# Mutating a nanobody against a DUF1330 protein

The target is a DUF1330 domain-containing protein from Alphaproteobacteria. The nanobody covers a helical surface where charged and polar side chains surround a phenylalanine and an alanine, next to a β-strand. None of these binders has been made or assayed, so every structure and binding effect is a prediction.

Target sequence: MAIIDYTRAALDAADSTLAEAGPVYMVNLVRYRDQAIYEATFEAASDLPPCSGREAYFQRYARAFQTIARGEDYSVFWVGNVRGVLVGVAGEAWDDIVIVRYASFATLRRILENPAYAEQAAPHRHAALADWKFMVTTQPELPR

Starting nanobody: EVQLVESGGGLVQAGGSLRLSCVASGIPDLAFFMAWYRQPPGNERDWVATISGDSTNYADSVKGRFTVSRDNAKNTLYLQMNSLEPEDTATYYCWDLVRRIWGQGTLVTVSS

The predicted pose of the binder on its target:
């Protein structure tokens, strides 16, 4: 459960810092398991065929997330394949960067705090990912 | 084995319309993330459109003229192309981003 264990204090601090910010761009830097590994407590997994971590993330987690987030103002902003880490700690490796735009931090928080997210989406992300960085950013106003 | 087969290409006059299909086989369902790319003669593959579940994104050059859609019951991705221009002449490929598989392509020729 380490991936979903950010504290209420961290969420509250982000809310206060971002209260007047517009859209947030959530950066997901991910590394997949070779094979998705489901916890025994996720009973729905018994009906699922084996799959790669990548498929668990982009197929199973993505579908569950979209169902839960129906009606919320969000969109996939960018997906990039990480082809190398030119500067990092020894052994650092990543597979993809996925950037998702939310209309506000509150939009994201509402999705994450929906009980269905923990019950139906998060298990797929936990099964899929060996490593994960989850960072909130805002887009500065830039010259046109 | 997962396979993607494009169809619906051909010769069409400028201003005309064409609908491309991409049928996926060897999988239980169409990938959540699918895309269309095109390769003009003598050039590199260019991104055209992406569909992510129910969400779509388009290259600026095709916005308002092309529409990507999916029929999950038929495991088929579509590209509706309207107001075709000679610059749209290319081989069109579908791309399964989840499984990293390309189709074999279908040629679209737009004559002036």
């Amino acid at each position: 459960m380490a991936i979903i264990d950010y504290t209420r204090a961290a969420l509250d601090a982000a809310d206060s810092t971002l209260a007047e910010a517009g859209p947030v761009y959530m950066v997901n830097l991910v590394r997949y398991r070779d094979q998705a590994i489901y916890e025994a407590t996720f009973e729905a997994a018994s009906d699922l065929p084996p799959c790669s971590g990548r498929e668990a993330y982009f197929q199973r987690y993505a579908r569950a997330f979209q169902t839960i987030a129906r009606g919320e103002d969000y969109s996939v902003f960018w997906v990039g394949n990480v082809r190398g880490v030119l500067v990092g700690v020894a052994g650092e490796a990543w597979d993809d960067i996925v950037i998702v735009r939310y209309a506000s931090f509150a939009t994201l928080r509402r999705i994450l705090e929906n009980p269905a997210y923990a019950e139906q989406a998060a298990p797929h992300r936990h099964a899929a990912l060996a490593d994960w960085k989850f960072m909130v950013t805002t887009q500065p106003e830039l010259p046109r | 084995e997962v396979q993607l087969v494009e169809s619906g290409g051909g010769l069409v006059q400028a201003g005309g319309s064409l609908r491309l299909s991409c049928v996926a086989s060897g999988i239980p369902d169409l990938a959540f993330f699918m895309a269309w790319y095109r390769q003009p003669p003598g050039n590199e593959r260019d991104w055209v459109a992406t569909i992510s579940g129910d969400s779509t994104n388009y290259a600026d050059s095709v916005k308002g003229r092309f529409t990507v859609s999916r029929d999950n019951a038929k495991n088929t991705l579509y590209l509706q192309m309207n107001s075709l221009e000679p610059e749209d002449t290319a081989t069109y490929y579908c791309w399964d981003l989840v499984r990293r598989i390309w189709g074999q392509g279908t040629l679209v020729t737009v004559s002036s």

Numbering is sequential along each chain, with no antibody scheme applied. At the start, the binder's Phe32 in CDR1 lies across the target's Gln59, Ala62, Arg63 and Gln66, while CDR3 meets the target's Arg54, Glu55 and Phe58. Each candidate mutates the running best, initially this design, and is compared with it.

## 1. P28T + D29E + S52L

With P28T + D29E + S52L, predicted binding is stronger. In CDR2, Ser52 only grazes the target's Gln66, whereas Leu52 hydrogen-bonds to it through the backbone and rests against the target's Val76. That hydrophobic pairing is a plausible source of the gain, though it is not tested alone. In CDR1, Glu29 keeps aspartate's hydrogen bond to target Gln59 and salt bridge to target Arg63, and position 28 makes no lasting contact either way. This becomes the running best.

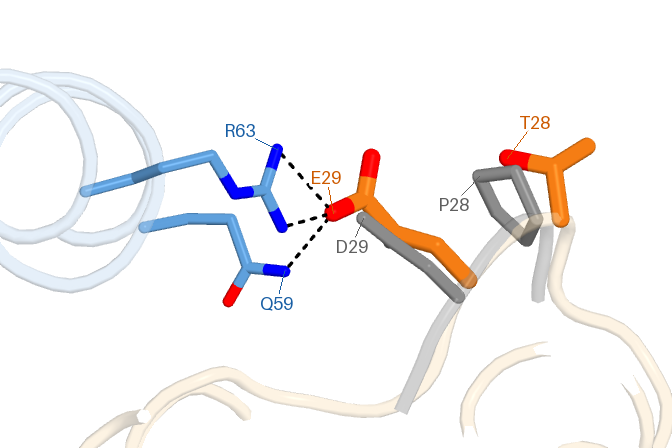
D29E and P28T near target Gln59 and Arg63, with old side chains gray, new ones orange and target residues blue. Dashes in these pictures mark polar contacts in a single prediction; the text counts only contacts that most of the models share.

## 2. F33Y + R99E

F33Y + R99E comes out far behind in the prediction, with no reliable placement on the target. Phe33 in CDR1 sits against the target's Phe58 and Val79, a nonpolar spot that may not suit a hydroxyl. In CDR3, Glu99 could repel the target's nearby Glu55. Either might be responsible.

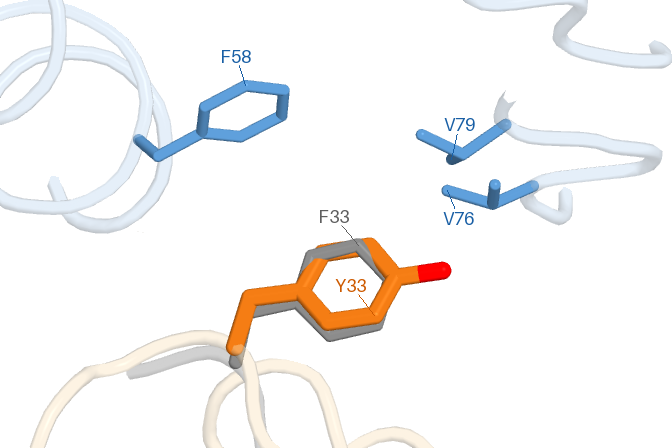
F33Y with target Phe58, Val76 and Val79.

## 3. G53S + D54E

Predicted binding weakens with G53S + D54E. Both new CDR2 side chains hydrogen-bond to the target's Gln66. However, the backbone bonds from binder positions 52 and 54 to that glutamine disappear, as does Asp54's salt bridge to the target's Arg70. The new bonds may be a poor exchange for the old ones.

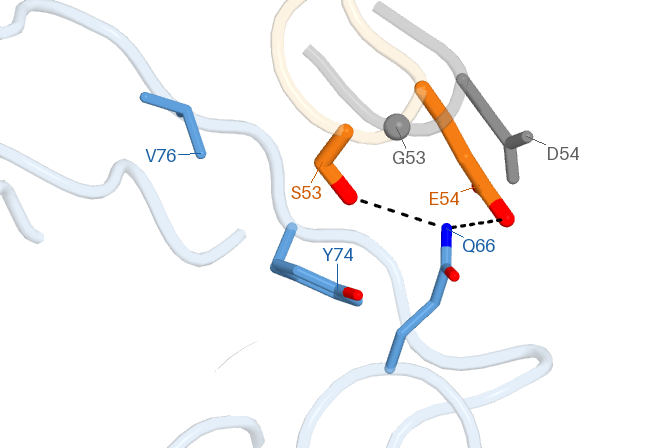
D54E and G53S with target Gln66, Tyr74 and Val76, the old binder laid onto the new pose.

## 4. F32N + G53H

F32N + G53H falls behind in the prediction. Asn32 hydrogen-bonds to the target's Arg63 and the backbone of its Phe58 and Gln59, but covers less of the helix than the aromatic ring does. His53 reaches the target's Ala62 and Gln66, while CDR2 again loses its backbone bonds to Gln66. Added polar contacts apparently fail to make up for these losses.

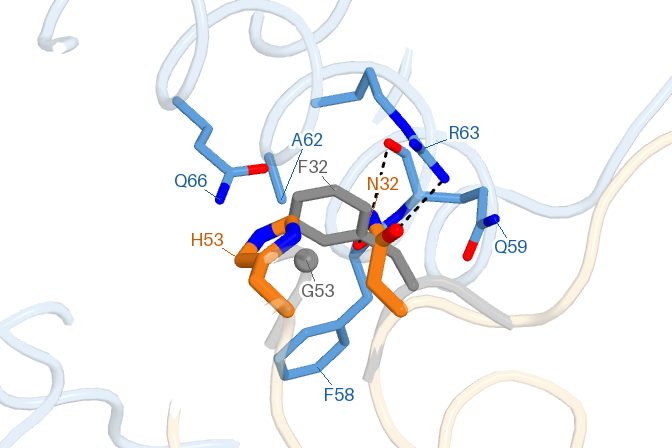
F32N and G53H with target Phe58, Gln59, Ala62, Arg63 and Gln66.

## 5. F33I + N57L

F33I + N57L comes out ahead in the prediction. Ile33 keeps phenylalanine's contacts with the target's Phe58 and Val79. In CDR2, Asn57 has no lasting contact, but Leu57 lies against the target's Phe77 and Trp78, and the binder's Ser55 now meets target Val76. Wider coverage of this hydrophobic strand probably helps, although Leu52 loses its backbone bond to target Gln66. Both mutations are carried forward.

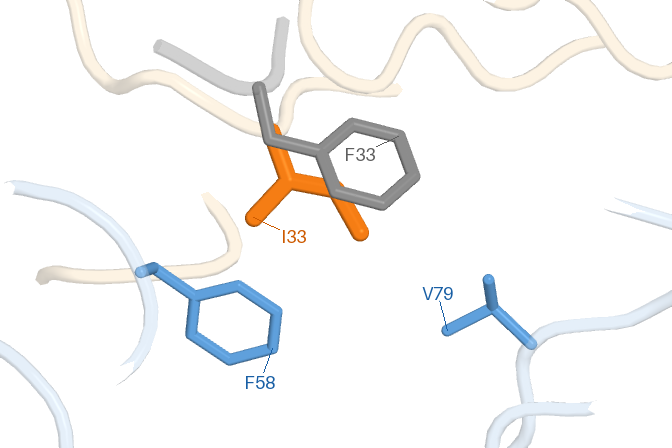
F33I with target Phe58 and Val79.

## 6. A31Y + L52I + R100K

Predicted binding is much weaker for A31Y + L52I + R100K, and the model finds no dependable binding mode. Tyrosine may crowd CDR1 where Ala31 just brushes the target's Gln59. Isoleucine branches closer to the backbone than Leu52 and may fit target Val76 differently. Lysine keeps CDR3's positive charge beside target Arg54. The cause is unresolved.

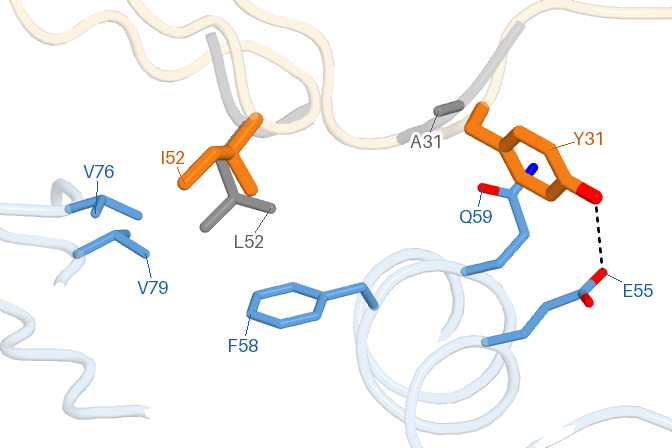
L52I and A31Y with target Glu55, Phe58, Gln59, Val76 and Val79.

## 7. G53K + D54E

G53K + D54E lands far behind in the prediction, without a trustworthy pose. In the running best, Gly53 skims the target's Gln66 and Asp54 bonds to it through the backbone. Glycine allows backbone angles that other residues disfavor, so replacing it may distort this turn, though the longer acid could also contribute.

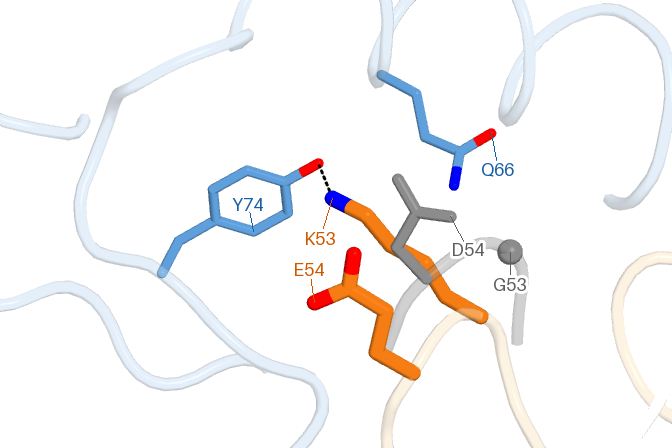
D54E and G53K with target Gln66 and Tyr74.

## 8. F32H + G53R + V98S

For F32H + G53R + V98S, predicted binding is far weaker and the placement is uncertain. The binder's Phe32 and Val98 both contact the target's Phe58 and Gln59, and both give way to more polar residues. That probably costs hydrophobic packing, but the simultaneous loss of Gly53 prevents singling out a cause.

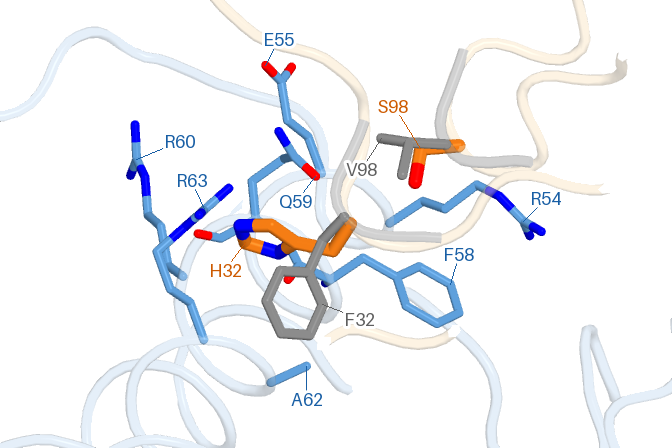
F32H and V98S with target Glu55, Phe58, Gln59, Ala62 and Arg63, the variant laid onto the earlier design's pose.

## 9. A31F + L57V + L97Y

The prediction puts A31F + L57V + L97Y far behind, with no convincing complex. Rings replace Ala31, near the target's Gln59, and CDR3's Leu97, whose backbone bonds to the target's Arg54. They may be too bulky, while the shorter Val57 may not reach target Phe77 and Trp78.

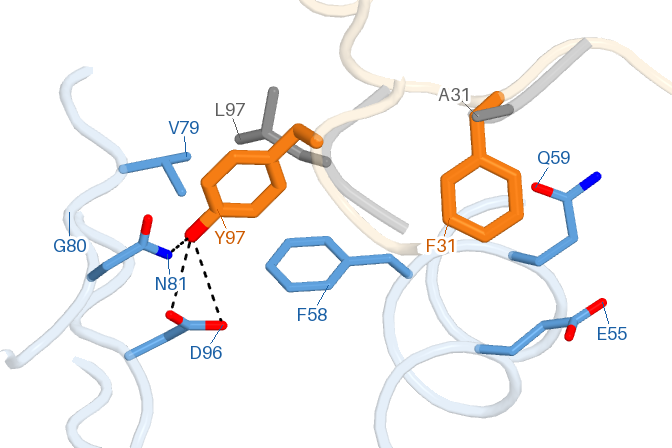
L97Y and A31F with target Glu55, Phe58, Gln59, Val79 and Asn81.

## 10. I33F + L97N

I33F + L97N gives stronger predicted binding. The restored Phe33 touches the same target residues as isoleucine, Phe58 and Val79. Asn97 keeps the backbone bond to the target's Arg54 and adds one from its amide, a natural partner for arginine. The backbones of binder Val98 and Leu30 gain bonds to target Arg54 and Arg63, respectively, and Ser55 bonds to the backbone of target Val76.

This network plausibly outweighs the loss of two pairings, binder Glu29 with target Gln59 and binder Leu57 with target Phe77. Neither mutation is isolated, and together they give the new running best.

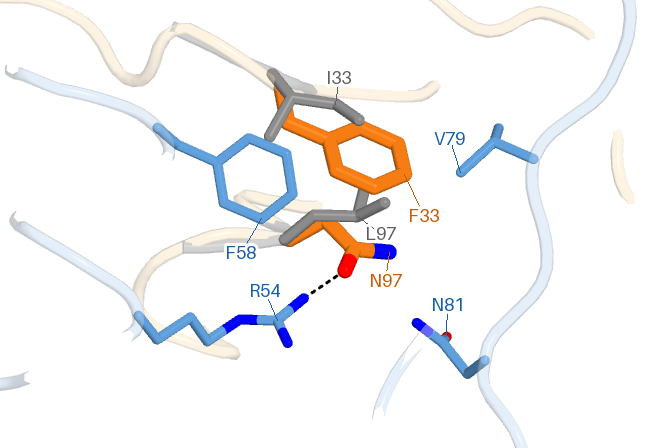
I33F and L97N with target Arg54, Phe58, Val79 and Asn81.

## 11. N97L + V98F + R100Q

Predicted binding is far weaker with N97L + V98F + R100Q, which cannot be positioned reliably. Leu97 lacks the amide that bonds to the target's Arg54, but earlier running bests tolerate leucine here. Phe98 may fit poorly where valine meets target Glu55 and Phe58. Removing Arg100's positive charge near target Arg54 does not rescue the combination.

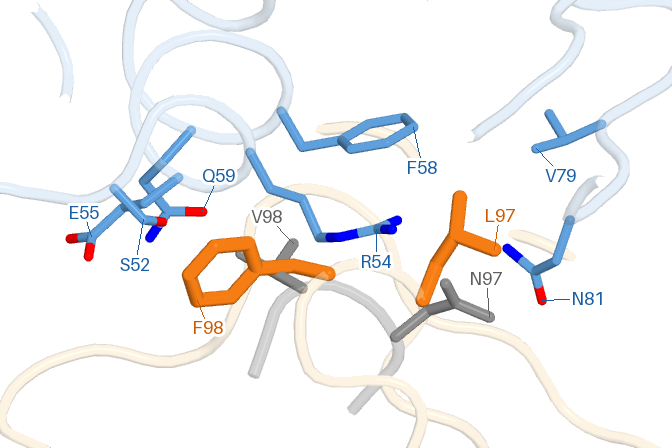
V98F and N97L with target Arg54, Glu55, Phe58, Gln59 and Val79.

## 12. F32L + G53N + R99K

F32L + G53N + R99K trails the running best in the prediction. Lys99 preserves the salt bridge to the target's Glu55, but Leu32 lacks the ring's contacts with target Phe58 and Gln66. Asn53 bonds to target Ala62 and Gln66, while binder Leu30, Asp54 and Val98 each lose a backbone bond. Reduced coverage and shifted loops could both matter.

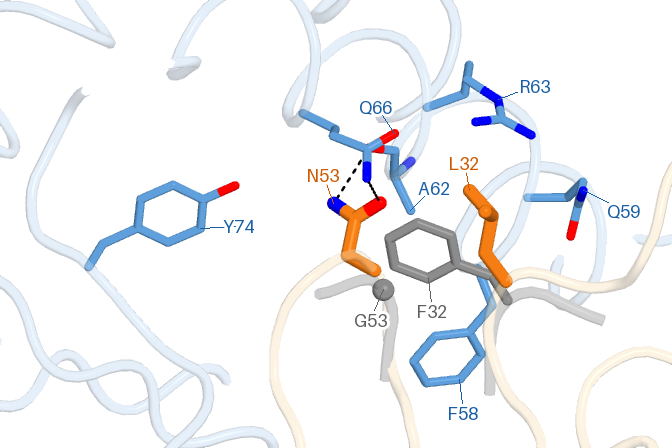
F32L and G53N with target Phe58, Gln59, Ala62, Arg63 and Gln66.

## 13. G53T + V98N

With G53T + V98N, predicted binding is much weaker. Thr53 makes only glancing contact with the target. Asn98 stays against target Phe58 and bonds to Gln59, but loses valine's contact with Glu55 and backbone bond to Arg54. The binder's Phe32 also slips off target Phe58 and Gln66, suggesting a disturbance across the helix.

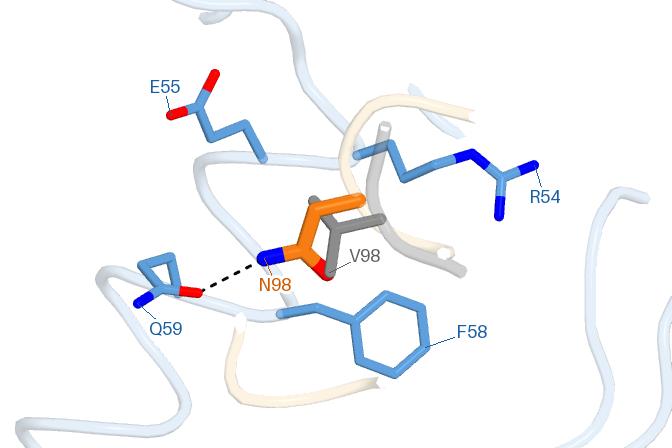
V98N with target Arg54, Glu55, Phe58 and Gln59.

## 14. T28P + L30I

T28P + L30I leaves predicted binding about the same. Binder position 28 still has no lasting contact, and Ile30 keeps the backbone bonds to the target's Gln59 and Arg63. Since neither side chain engages the target, the tolerance makes sense. The running best is unchanged.

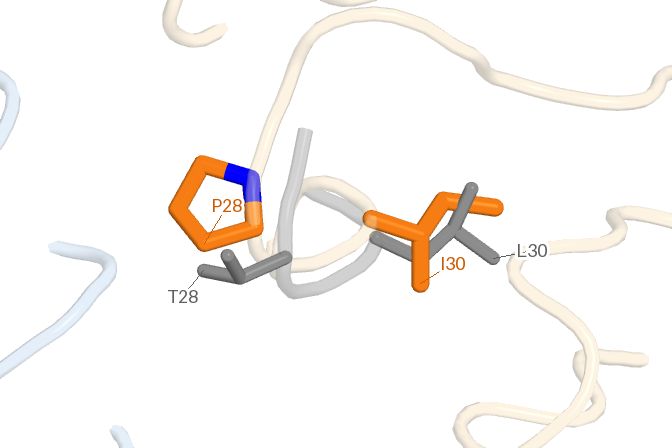
L30I and T28P, with no target residue close enough to be drawn.

## 15. A31S + G53D + N97L

A31S + G53D + N97L finishes far behind in the prediction, with no credible pose. Ser31 adds a hydroxyl near the target's Gln59 and Arg63, Asp53 replaces the flexible glycine, and Leu97 gives up the amide that bonds to target Arg54. Serine is small, so bulk alone is unlikely to explain every setback involving position 31.

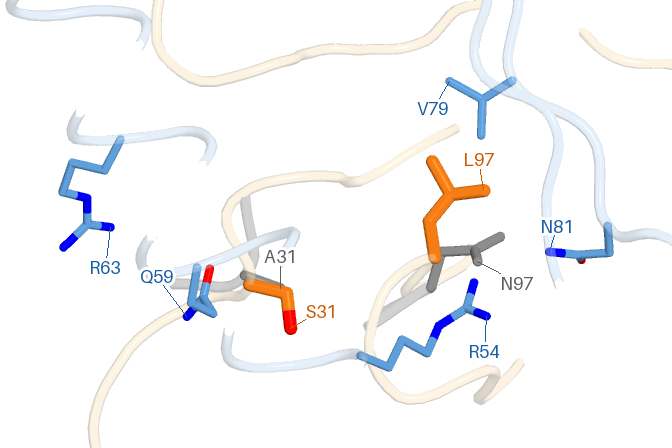
N97L and A31S with target Arg54, Gln59, Arg63, Val79 and Asn81.

## 16. A31K + S55F + R100D

Predicted binding is far weaker for A31K + S55F + R100D. Lys31 forms a salt bridge with the target's Glu55 while the binder's Arg99 loses its own, perhaps through competition. Phe55 spreads over target Tyr74, Ser75 and Val76 but cannot make serine's hydrogen bond. Asp100 finds no lasting partner, despite the nearby target Arg54. Binder Leu30 and Val98 also lose backbone bonds, so the new contacts seem to come at the expense of established ones.

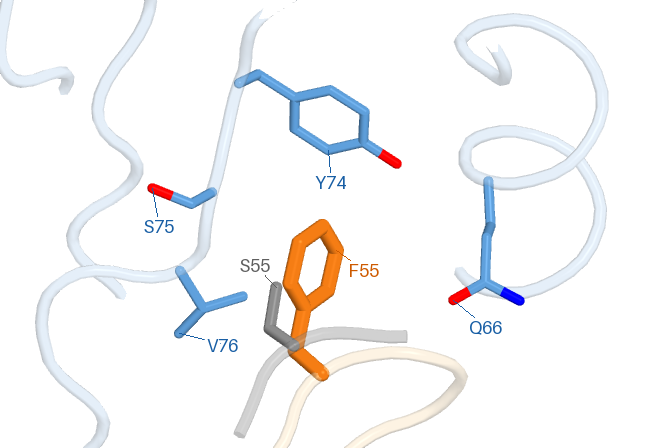
S55F with target Gln66, Tyr74, Ser75 and Val76.

## What the target asks of a binder

Candidate 10 is the best overall, carrying P28T + D29E + S52L + N57L + L97N relative to the start. Its predicted binding is much stronger than the starting design's, and the modelled interface is moderately confident.

Final sequence: EVQLVESGGGLVQAGGSLRLSCVASGITELAFFMAWYRQPPGNERDWVATILGDSTLYADSVKGRFTVSRDNAKNTLYLQMNSLEPEDTATYYCWDNVRRIWGQGTLVTVSS

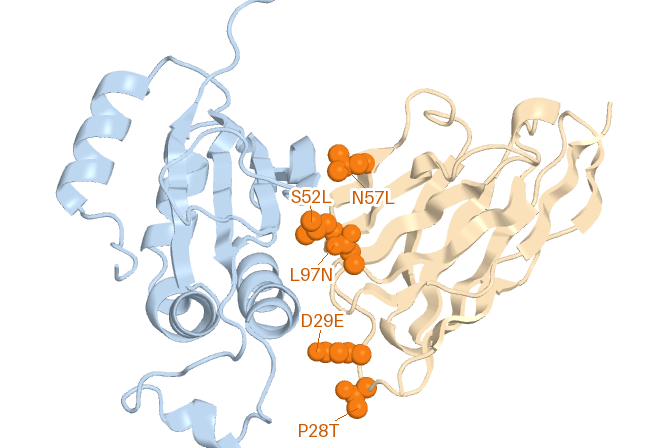
The whole final complex, with the target pale blue, the binder pale orange and side chains that differ from the start as orange spheres.

The predictions favor hydrophobic residues around the target's Phe58: the binder's Phe32 spanning the helix, a compact Val98, and phenylalanine or isoleucine at 33, reaching target Val79. Along the strand they favor the binder's Leu52, against target Val76 and Val79, and Ser55, bonding to the backbone of Val76. Leucine at binder position 57 arrives with a gain, though it is not among the final design's main contacts.

Around this core, the favored binder has an acid at 29 for the target's Arg63, a positive charge at 99 for its Glu55, and asparagine at 97 for its Arg54. Backbone bonds from binder positions 30, 32, 54, 97 and 98 complete the interface.

The predictions argue against replacing the binder's Ala31, Phe32, Gly53, Val98 or Arg100, even though Arg100 sits near a like charge. Every candidate that changes one of them comes out behind, but always with other mutations present, so each warning is an inference. Above all, they disfavor adding side-chain contacts at the cost of existing backbone bonds and hydrophobic coverage.